The target is the exodeoxyribonuclease VII large subunit from Gammaproteobacteria.

Target sequence: MLPSQSPAIFTVSRLNQTVRLLLEHEMGQVWISGEISNFTQPASGHWYFTLKDDTAQVRCAMFRNSNRRVTFRPQHGQQVLVRANITLYEPRGDYQIIVESMQPAGEGLLQQKYEQLKAKLQTEGLFDLQYKKSLPSPAHCVGVITSKNRCCAT

Starting binder: QTEEEREDLRLFGEAVRQLREAVKNAKDPELRENAEDMLQDAREAESLDFKVTLAGYADILYQKILAQ

Predicted complex (target, then binder):
């Protein structure tokens, strides 16, 4: 079997199938934060809605067997964090997002922001905000009574 | 435009027909319930945009039944 070196020539059907398989295999289940819009609940109880942010939107469904576990009523304009599977409807080439869990964005988004801020402070603190003492690893800790300031003035 | 709308309706009809036939053999009760709920949504759908949406999700349920 020769390694692929040249661009493949796809039929449209093969292209969409290939993209669908890539989405399913490489993305798996993901977390998405966004604002609910166009929320619809037909008599069946399935939920259909759009998730959006300032620049983009995607359409979603959450089947009734999954949405039974949601403890709040989704509403237009509400910020949420969802766990979802990503795939493609091959005949049209459309994104398909199947939501498996949903929670208000406060807890998940706040925790995500906290972790991002913590990582940023550690990086910046090592170079910009903590010139005097870097965060030591246990193997490199300098255990002396050295003052935190190199010089008490300026 | 009109030709694209006719193709979208054909895809919707085919997706619904496939799911209706497959649900007869659904072994997983939750999958069967979701599929029957989807078929109800399809019966009540009025706008083309919603039918296009349903076609895609009906296909997902159809594929899950085939894979059981």
């Amino acid at each position: 079997m020769l390694p692929s070196q040249s661009p493949a020539i796809f039929t449209v059907s093969r292209l969409n199938q290939t993209v669908r398989l890539l989405l399913e295999h490489e993305m798996g289940q993901v977390w998405i934060s966004g604002e609910i819009s166009n929320f619809t609940q037909p008599a069946s109880g399935h939920w259909y809605f759009t998730l959006k942010d300032d620049t983009a939107q995607v359409r979603c469904a959450m089947f009734r067997n999954s949405n039974r576990r949601v403890t709040f009523r989704p509403q237009h304009g509400q910020q949420v964090l969802v766990r979802a599977n990503i795939t493609l409807y091959e005949p049209r080439g459309d994104y398909q997002i199947i939501v498996e869990s949903m929670q208000p964005a406060g807890e998940g988004l706040l925790q995500q922001k906290y972790e991002q801020l913590k990582a940023k402070l550690q990086t910046e603190g090592l170079f910009d905000l903590q010139y005097k003492k870097s965060l030591p690893s246990p193997a490199h800790c300098v255990g002396v009574i050295t003052s935190k300031n190199r010089c008490c003035a300026t | 435009q009109t030709e694209e709308e006719r193709e979208d309706l054909r895809l919707f009809g085919e997706a619904v027909r496939q799911l209706r036939e497959a649900v007869k053999n659904a072994k997983d009760p939750e999958l069967r319930e979701n599929a029957e709920d989807m078929l109800q949504d399809a019966r009540e759908a009025e706008s083309l945009d919603f039918k296009v949406t349903l076609a895609g999700y009906a296909d997902i349920l159809y594929q899950k039944i085939l894979a059981q």

All structures and binding outcomes here are computational predictions, and none has been measured.

The first step changed binder aspartate 41 to phenylalanine, and the modelled interface deteriorated sharply. From helix 2, Asp41 had rested against the target's Pro42 and hydrogen-bonded to Ser44 and Tyr48. The variant could not be placed reliably, perhaps because a bulky ring cannot satisfy those hydroxyls. The starting design remained the current lead.

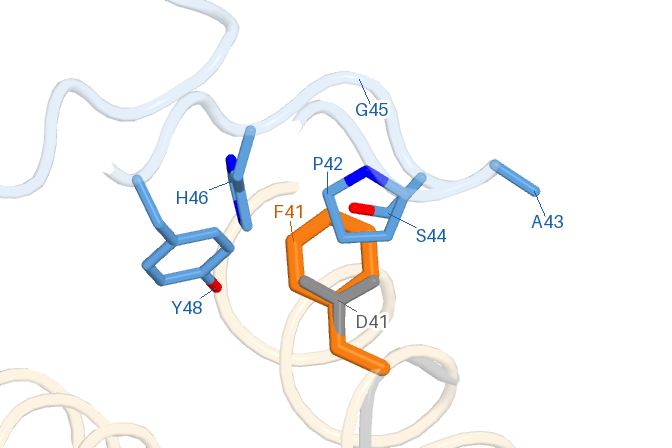
Aspartate 41 to phenylalanine, overlaid on the earlier pose, with the old side chain gray, the new one orange, and target residues including Pro42, Ser44 and Tyr48 blue. Each close-up shows one of several predicted models, with close polar atoms joined by dashes; the description keeps to bonds found in a majority of the models.

Mutating tyrosine 57 to phenylalanine, in helix 3, improved the modelled interface. Tyr57 had hydrogen-bonded to the target backbone at Ala61 and Ile97 while touching Ala61, Phe63 and Ile98. Phe57 lay across the target's Tyr48, Arg59, Cys60, Ala61, Gln96 and Ile98, so losing the hydroxyl probably let the ring settle more fully onto these strands. This variant became the current lead.

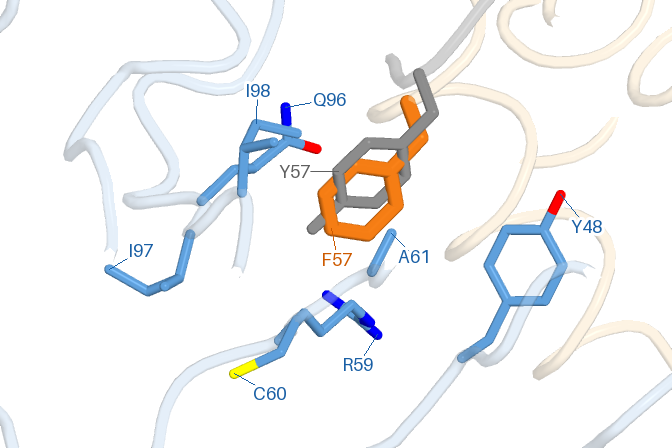
Tyrosine 57 to phenylalanine, with target Tyr48, Ala61, Ile97 and Ile98.

With leucine 54 to proline, the modelled interface deteriorated badly. Both residues touched target Tyr48, but binder Thr53 and Glu30 lost their hydrogen bonds to target Arg59 and Asn65, respectively. Proline lacks the amide hydrogen a helix relies on and likely distorted helix 3.

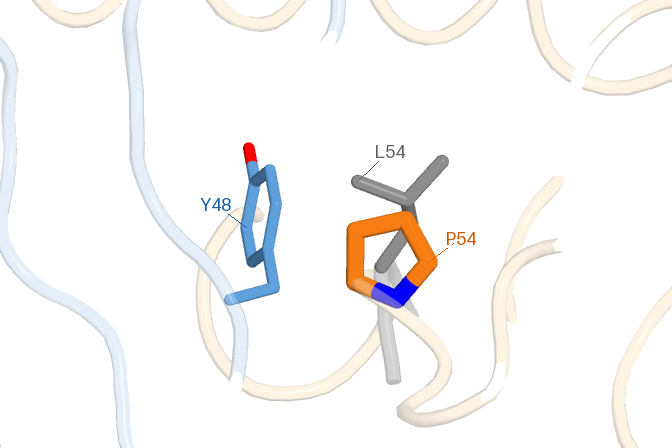
Leucine 54 to proline, beside target Tyr48.

Next came isoleucine 60 to tyrosine, which improved the modelled interface. Tyr60, farther along helix 3, kept the isoleucine's contacts with target Thr87 and Ile98 and also reached Phe63. The larger ring plausibly covered this mostly hydrophobic patch better, and it joined Phe57 in the current lead.

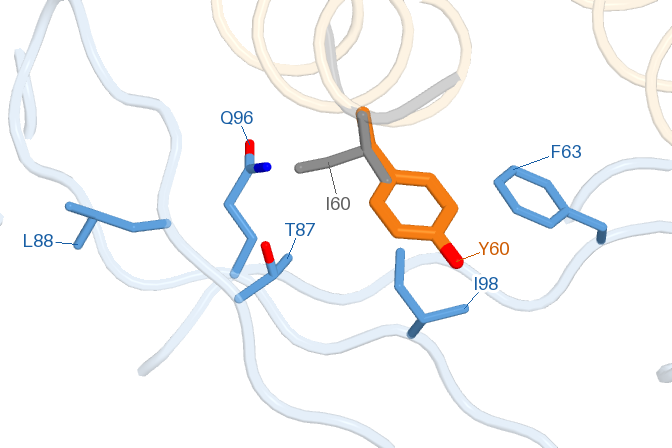
Isoleucine 60 to tyrosine, with target Phe63, Thr87 and Ile98.

When aspartate 41 was changed to methionine, the modelled interface deteriorated. Met41 lay against the target's Pro42, Ser44 and Tyr48 but made none of the aspartate's hydrogen bonds, suggesting that nonpolar contact is a poor substitute for them.

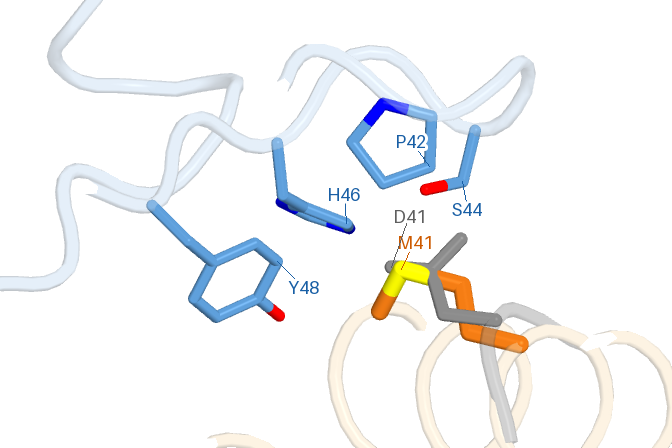
Aspartate 41 to methionine, with target Pro42, Ser44 and Tyr48.

Threonine 53 to tyrosine, in helix 3, made the modelled interface deteriorate. The ring still touched target Tyr48 and Arg59, but the hydrogen bond moved from Arg59 to target Thr50, and binder Met38 lost contact with target Phe63. The polar link to Arg59 may be worth more than added bulk.

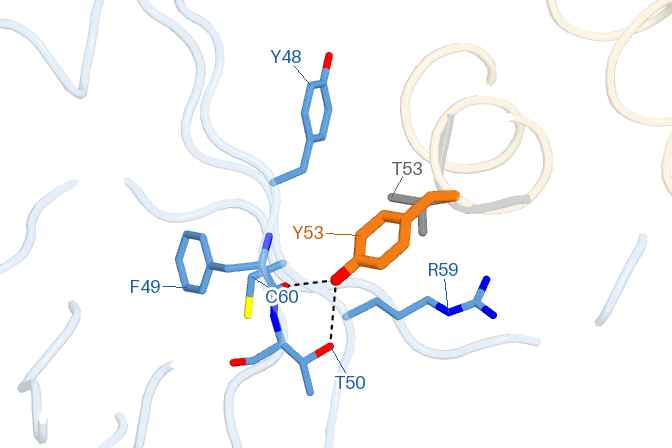
Threonine 53 to tyrosine, with target Tyr48, Thr50 and Arg59.

One step combined glutamate 4 to aspartate, aspartate 41 to glutamine and glycine 56 to tryptophan, and the modelled interface deteriorated greatly. Asp4 only grazed target Arg92, while Gln41 preserved the hydrogen bonds to target Ser44 and Tyr48. Trp56 pressed against target Arg59, Tyr89, Asp94 and Gln96, losing the glycine's backbone hydrogen bond to Gln96. This step alone could not assign the blame.

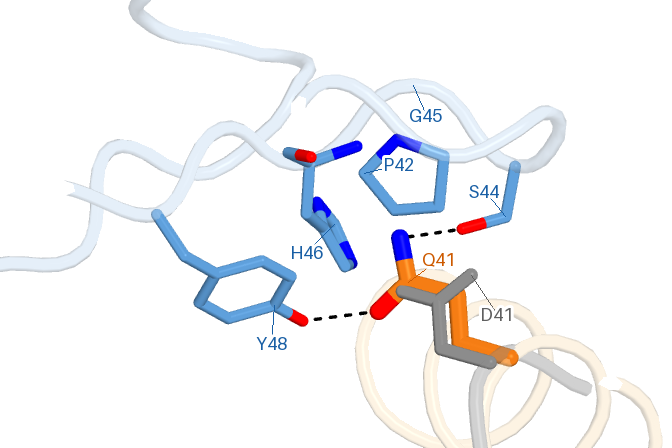
Aspartate 41 to glutamine, with target Ser44, His46 and Tyr48.

Made alone, glycine 56 to tryptophan caused a large deterioration of the modelled interface. Trp56 met the same target residues and this time kept the backbone bond to Gln96. Helix 3 probably runs too close to the target here to fit an indole comfortably. This mutation could account for the previous result, which leaves the effect of Gln41 unresolved.

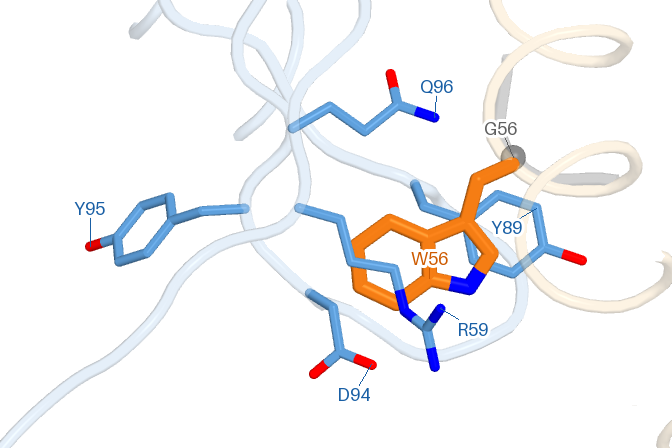
Glycine 56 to tryptophan, with target Arg59, Tyr89, Asp94 and Gln96.

Trimming methionine 38 to alanine, in helix 2, left the modelled interface about the same. Met38 had leaned on target Tyr48 and Phe63, whereas Ala38 scarcely reached His46 and Tyr48, and binder Val52 gained contact with target Arg92. The long side chain appeared dispensable, though the current lead retained it.

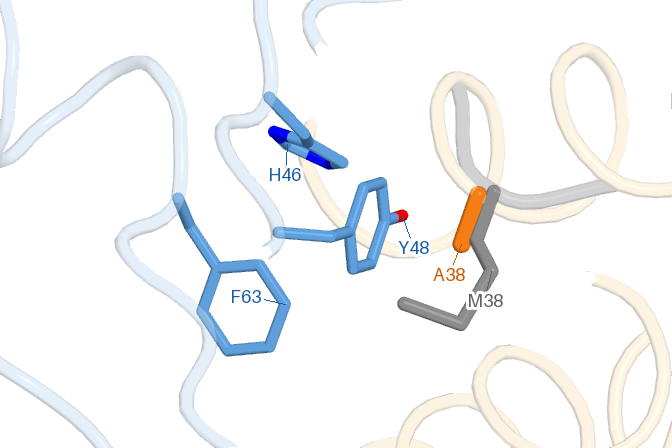
Methionine 38 to alanine, with target His46, Tyr48 and Phe63.

After glutamate 33 to tyrosine, also in helix 2, the modelled interface held steady. The salt bridge to target Arg64 disappeared, and Tyr33 found no stable partner. Charge pairs exposed to water often contribute little, which may apply here.

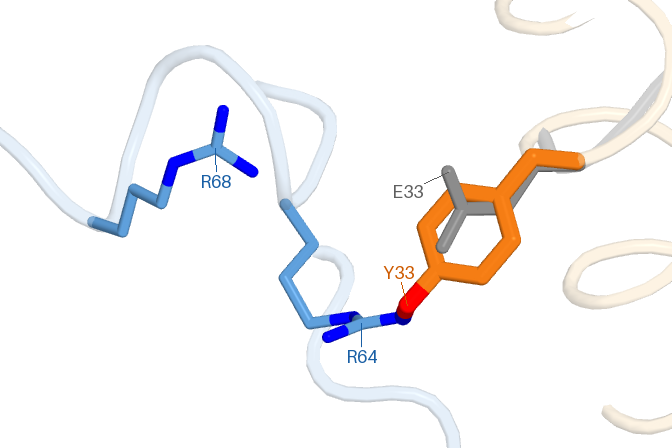
Glutamate 33 to tyrosine, with target Arg64 and Arg68.

In helix 1, leucine 11 to methionine made no real difference to the modelled interface. Met11 kept the contacts with target Pro91 and Arg92 and added Tyr89, a gain perhaps offset by the cost of ordering a more flexible chain.

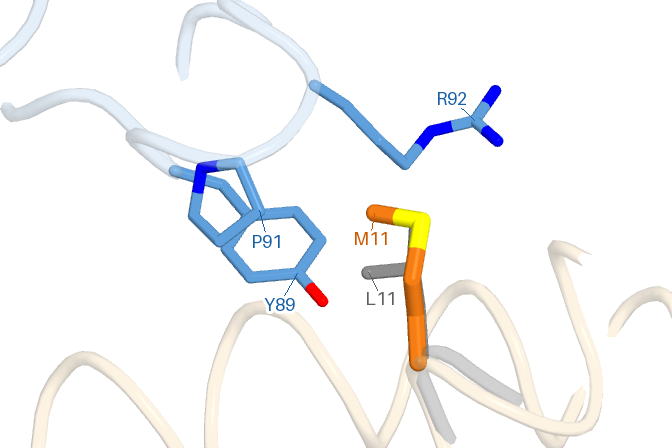
Leucine 11 to methionine, with target Tyr89, Pro91 and Arg92.

Changing aspartate 37 to glutamine left the modelled interface essentially unchanged. This helix 2 position stayed against target Ser44 and His46, trading a salt bridge with Arg64 for a hydrogen bond to His46.

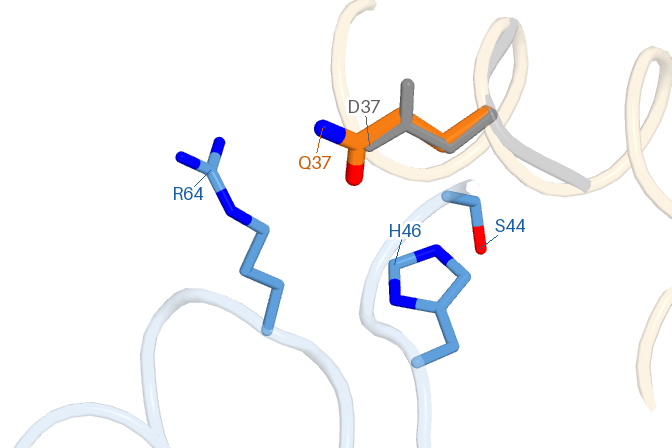
Aspartate 37 to glutamine, with target Ser44, His46 and Arg64.

Aspartate 37 to serine followed, and again the modelled interface hardly changed. Ser37 touched only target His46, with nothing replacing the salt bridge. Unlike Asp41, a helical turn away, Asp37 seemed to contribute little.

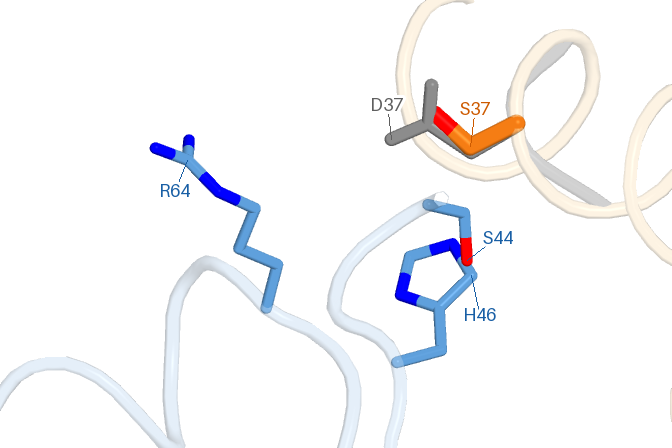
Aspartate 37 to serine, with target Ser44, His46 and Arg64.

With aspartate 59 to threonine, the modelled interface neither improved nor deteriorated appreciably. Either side chain sat against target Tyr89, so charge seemed unnecessary at this helix 3 position. A new hydrogen bond from binder Gln63 to target Glu90 brought no evident benefit.

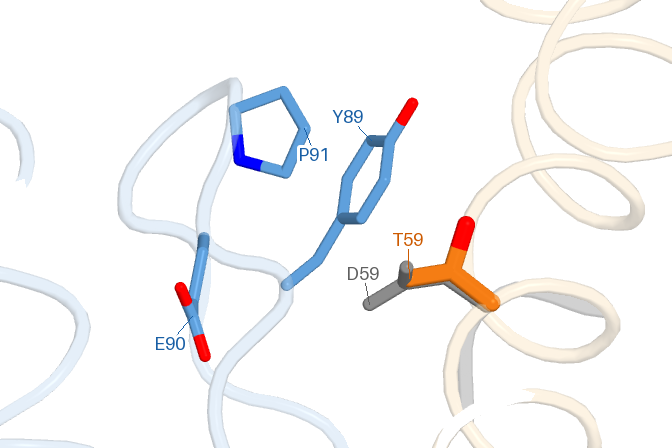
Aspartate 59 to threonine, with target Tyr89, Glu90 and Pro91.

Together, glutamate 4 to alanine, valine 52 to arginine and threonine 53 to glutamate left the modelled interface much as it was. Position 4 had no lasting target contact either way. Arg52 lay against target Arg92 and made a backbone hydrogen bond to it, where valine had only brushed it. Glu53 replaced the threonine's packing and hydrogen bond with a salt bridge to target Arg59, consistent with that arginine favoring a polar partner. Binder Phe50 and Phe57 lost some contact, so gains and losses may have cancelled.

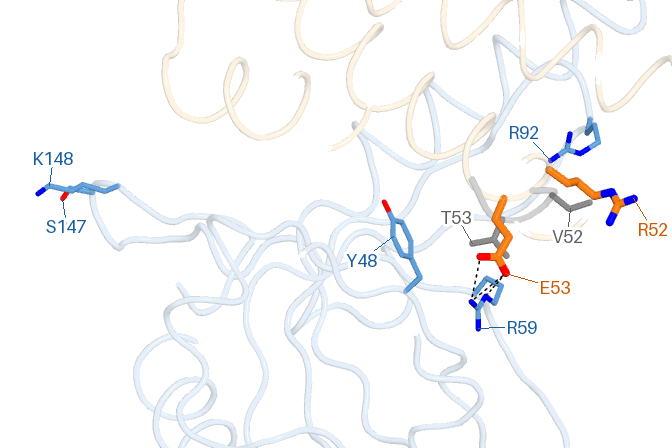
Threonine 53 to glutamate and valine 52 to arginine, with target Tyr48, Arg59 and Arg92.

Another step changed glutamate 30 to aspartate, phenylalanine 50 to valine and tyrosine 60 to serine, and the modelled interface deteriorated. Asp30 stayed in touch with target Asn65, but Val50 lost the ring's contacts with target Thr40, Pro42 and Tyr48. Ser60 gave up target Phe63, Thr87 and Ile98 for a hydrogen bond to Gln96. Lost aromatic packing is the likely cause, although no mutation was isolated.

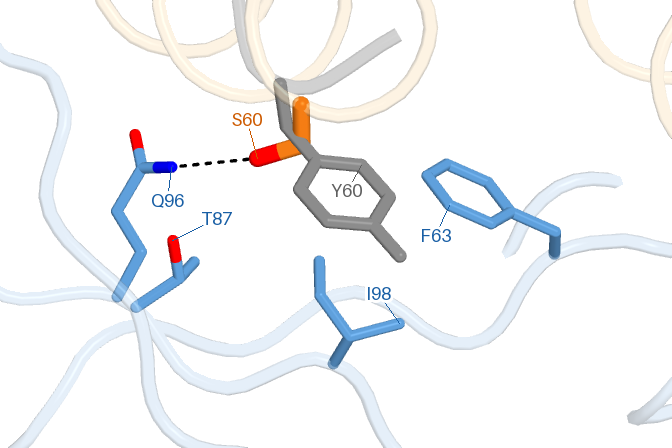
Tyrosine 60 to serine, with target Phe63, Thr87, Gln96 and Ile98.

Glutamate 33 to isoleucine had little effect on the modelled interface. Ile33 merely skimmed target Arg64, supporting the inference from the tyrosine variant that this salt bridge was optional.

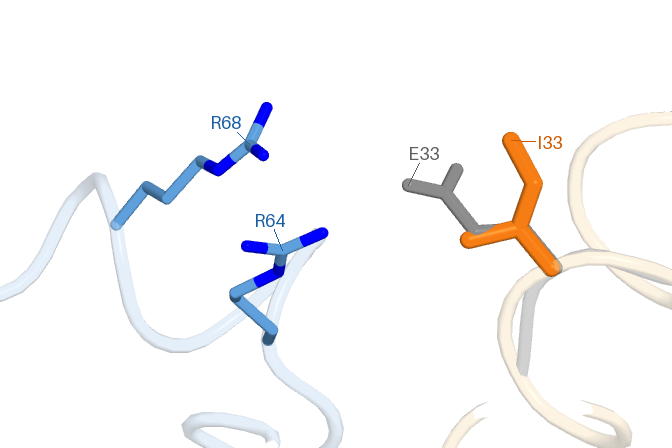
Glutamate 33 to isoleucine, with target Arg64 and Arg68.

When leucine 11 to isoleucine, aspartate 41 to glycine and phenylalanine 50 to tyrosine were combined, the modelled interface deteriorated severely. Position 11 shifted from target Pro91 and Arg92 to Tyr89, and Tyr50 kept target Pro42 and Tyr48 but lost Thr40. Gly41 forfeited the hydrogen bonds to target Ser44 and Tyr48. Earlier single mutations at position 41 make that loss the main suspect, though the others may have contributed.

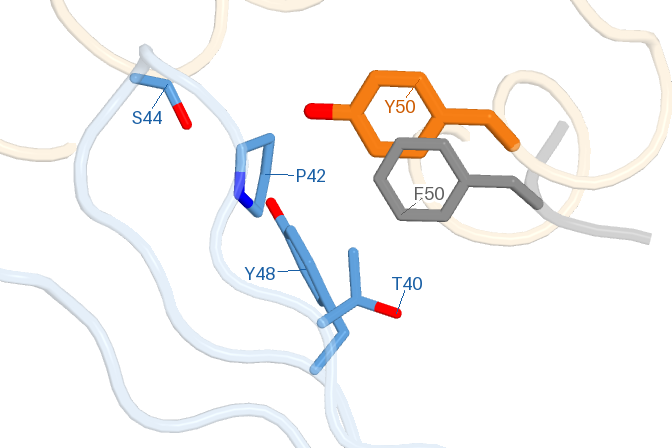
Phenylalanine 50 to tyrosine, with target Thr40, Pro42 and Tyr48.

Combining glutamate 3 to proline, aspartate 37 to glycine and methionine 38 to alanine improved the modelled interface, and all three entered the current lead. Position 3 had no stable target contact before or after. Gly37 and Ala38 gave up the salt bridge to target Arg64 and the packing against Tyr48 and Phe63, keeping only glancing contacts, while binder Glu30 gained a backbone hydrogen bond to target Asn65. These contacts do not readily explain the gain. Ala38 alone had been neutral, so the other mutations or the combination presumably mattered.

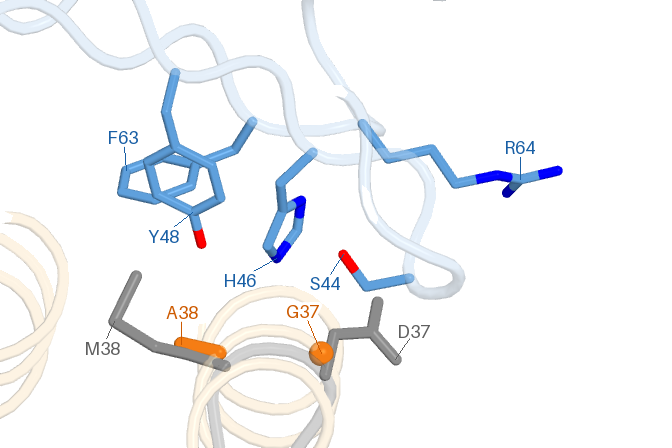
Aspartate 37 to glycine and methionine 38 to alanine, with target Ser44, His46, Tyr48, Phe63 and Arg64.

That variant was the best overall, carrying Pro3, Gly37, Ala38, Phe57 and Tyr60. Its interface was predicted with confidence and was greatly improved over the start.

Final binder: QTPEEREDLRLFGEAVRQLREAVKNAKDPELRENAEGALQDAREAESLDFKVTLAGFADYLYQKILAQ

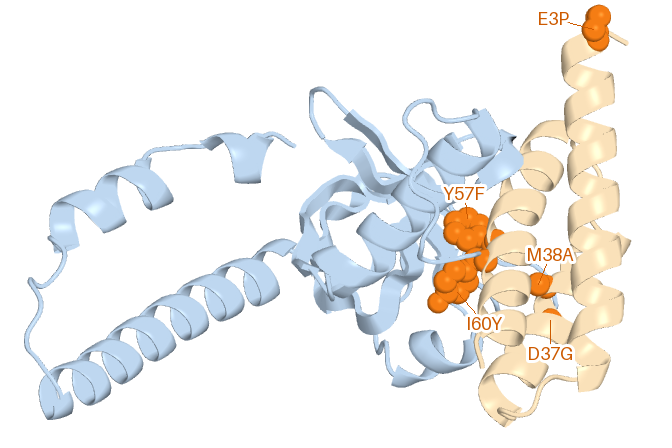
The final complex, with the target pale blue, the binder pale orange and side chains that differ from the start as orange spheres.

For this target, the predictions favor a binder whose helix 3 lays aromatic rings on the target's strands: phenylalanine at 57 over Tyr48, Ala61 and Ile98, and tyrosine at 60 reaching Phe63. They also favor aspartate at binder position 41, hydrogen-bonded to target Ser44 and Tyr48, and a residue at 53, such as threonine, that keeps a polar link to target Arg59. Binder Phe50 looks worth keeping, although it was only changed alongside other mutations.

The predictions argue against a large side chain in place of binder Gly56, proline in place of Leu54, tyrosine at 53 and hydrophobic residues at 41. Binder positions 11, 33, 37, 38 and 59 tolerated the single mutations tried, and neither salt bridge to target Arg64 seemed essential by itself. Small residues at 37 and 38 gave a predicted gain only as a set with Pro3.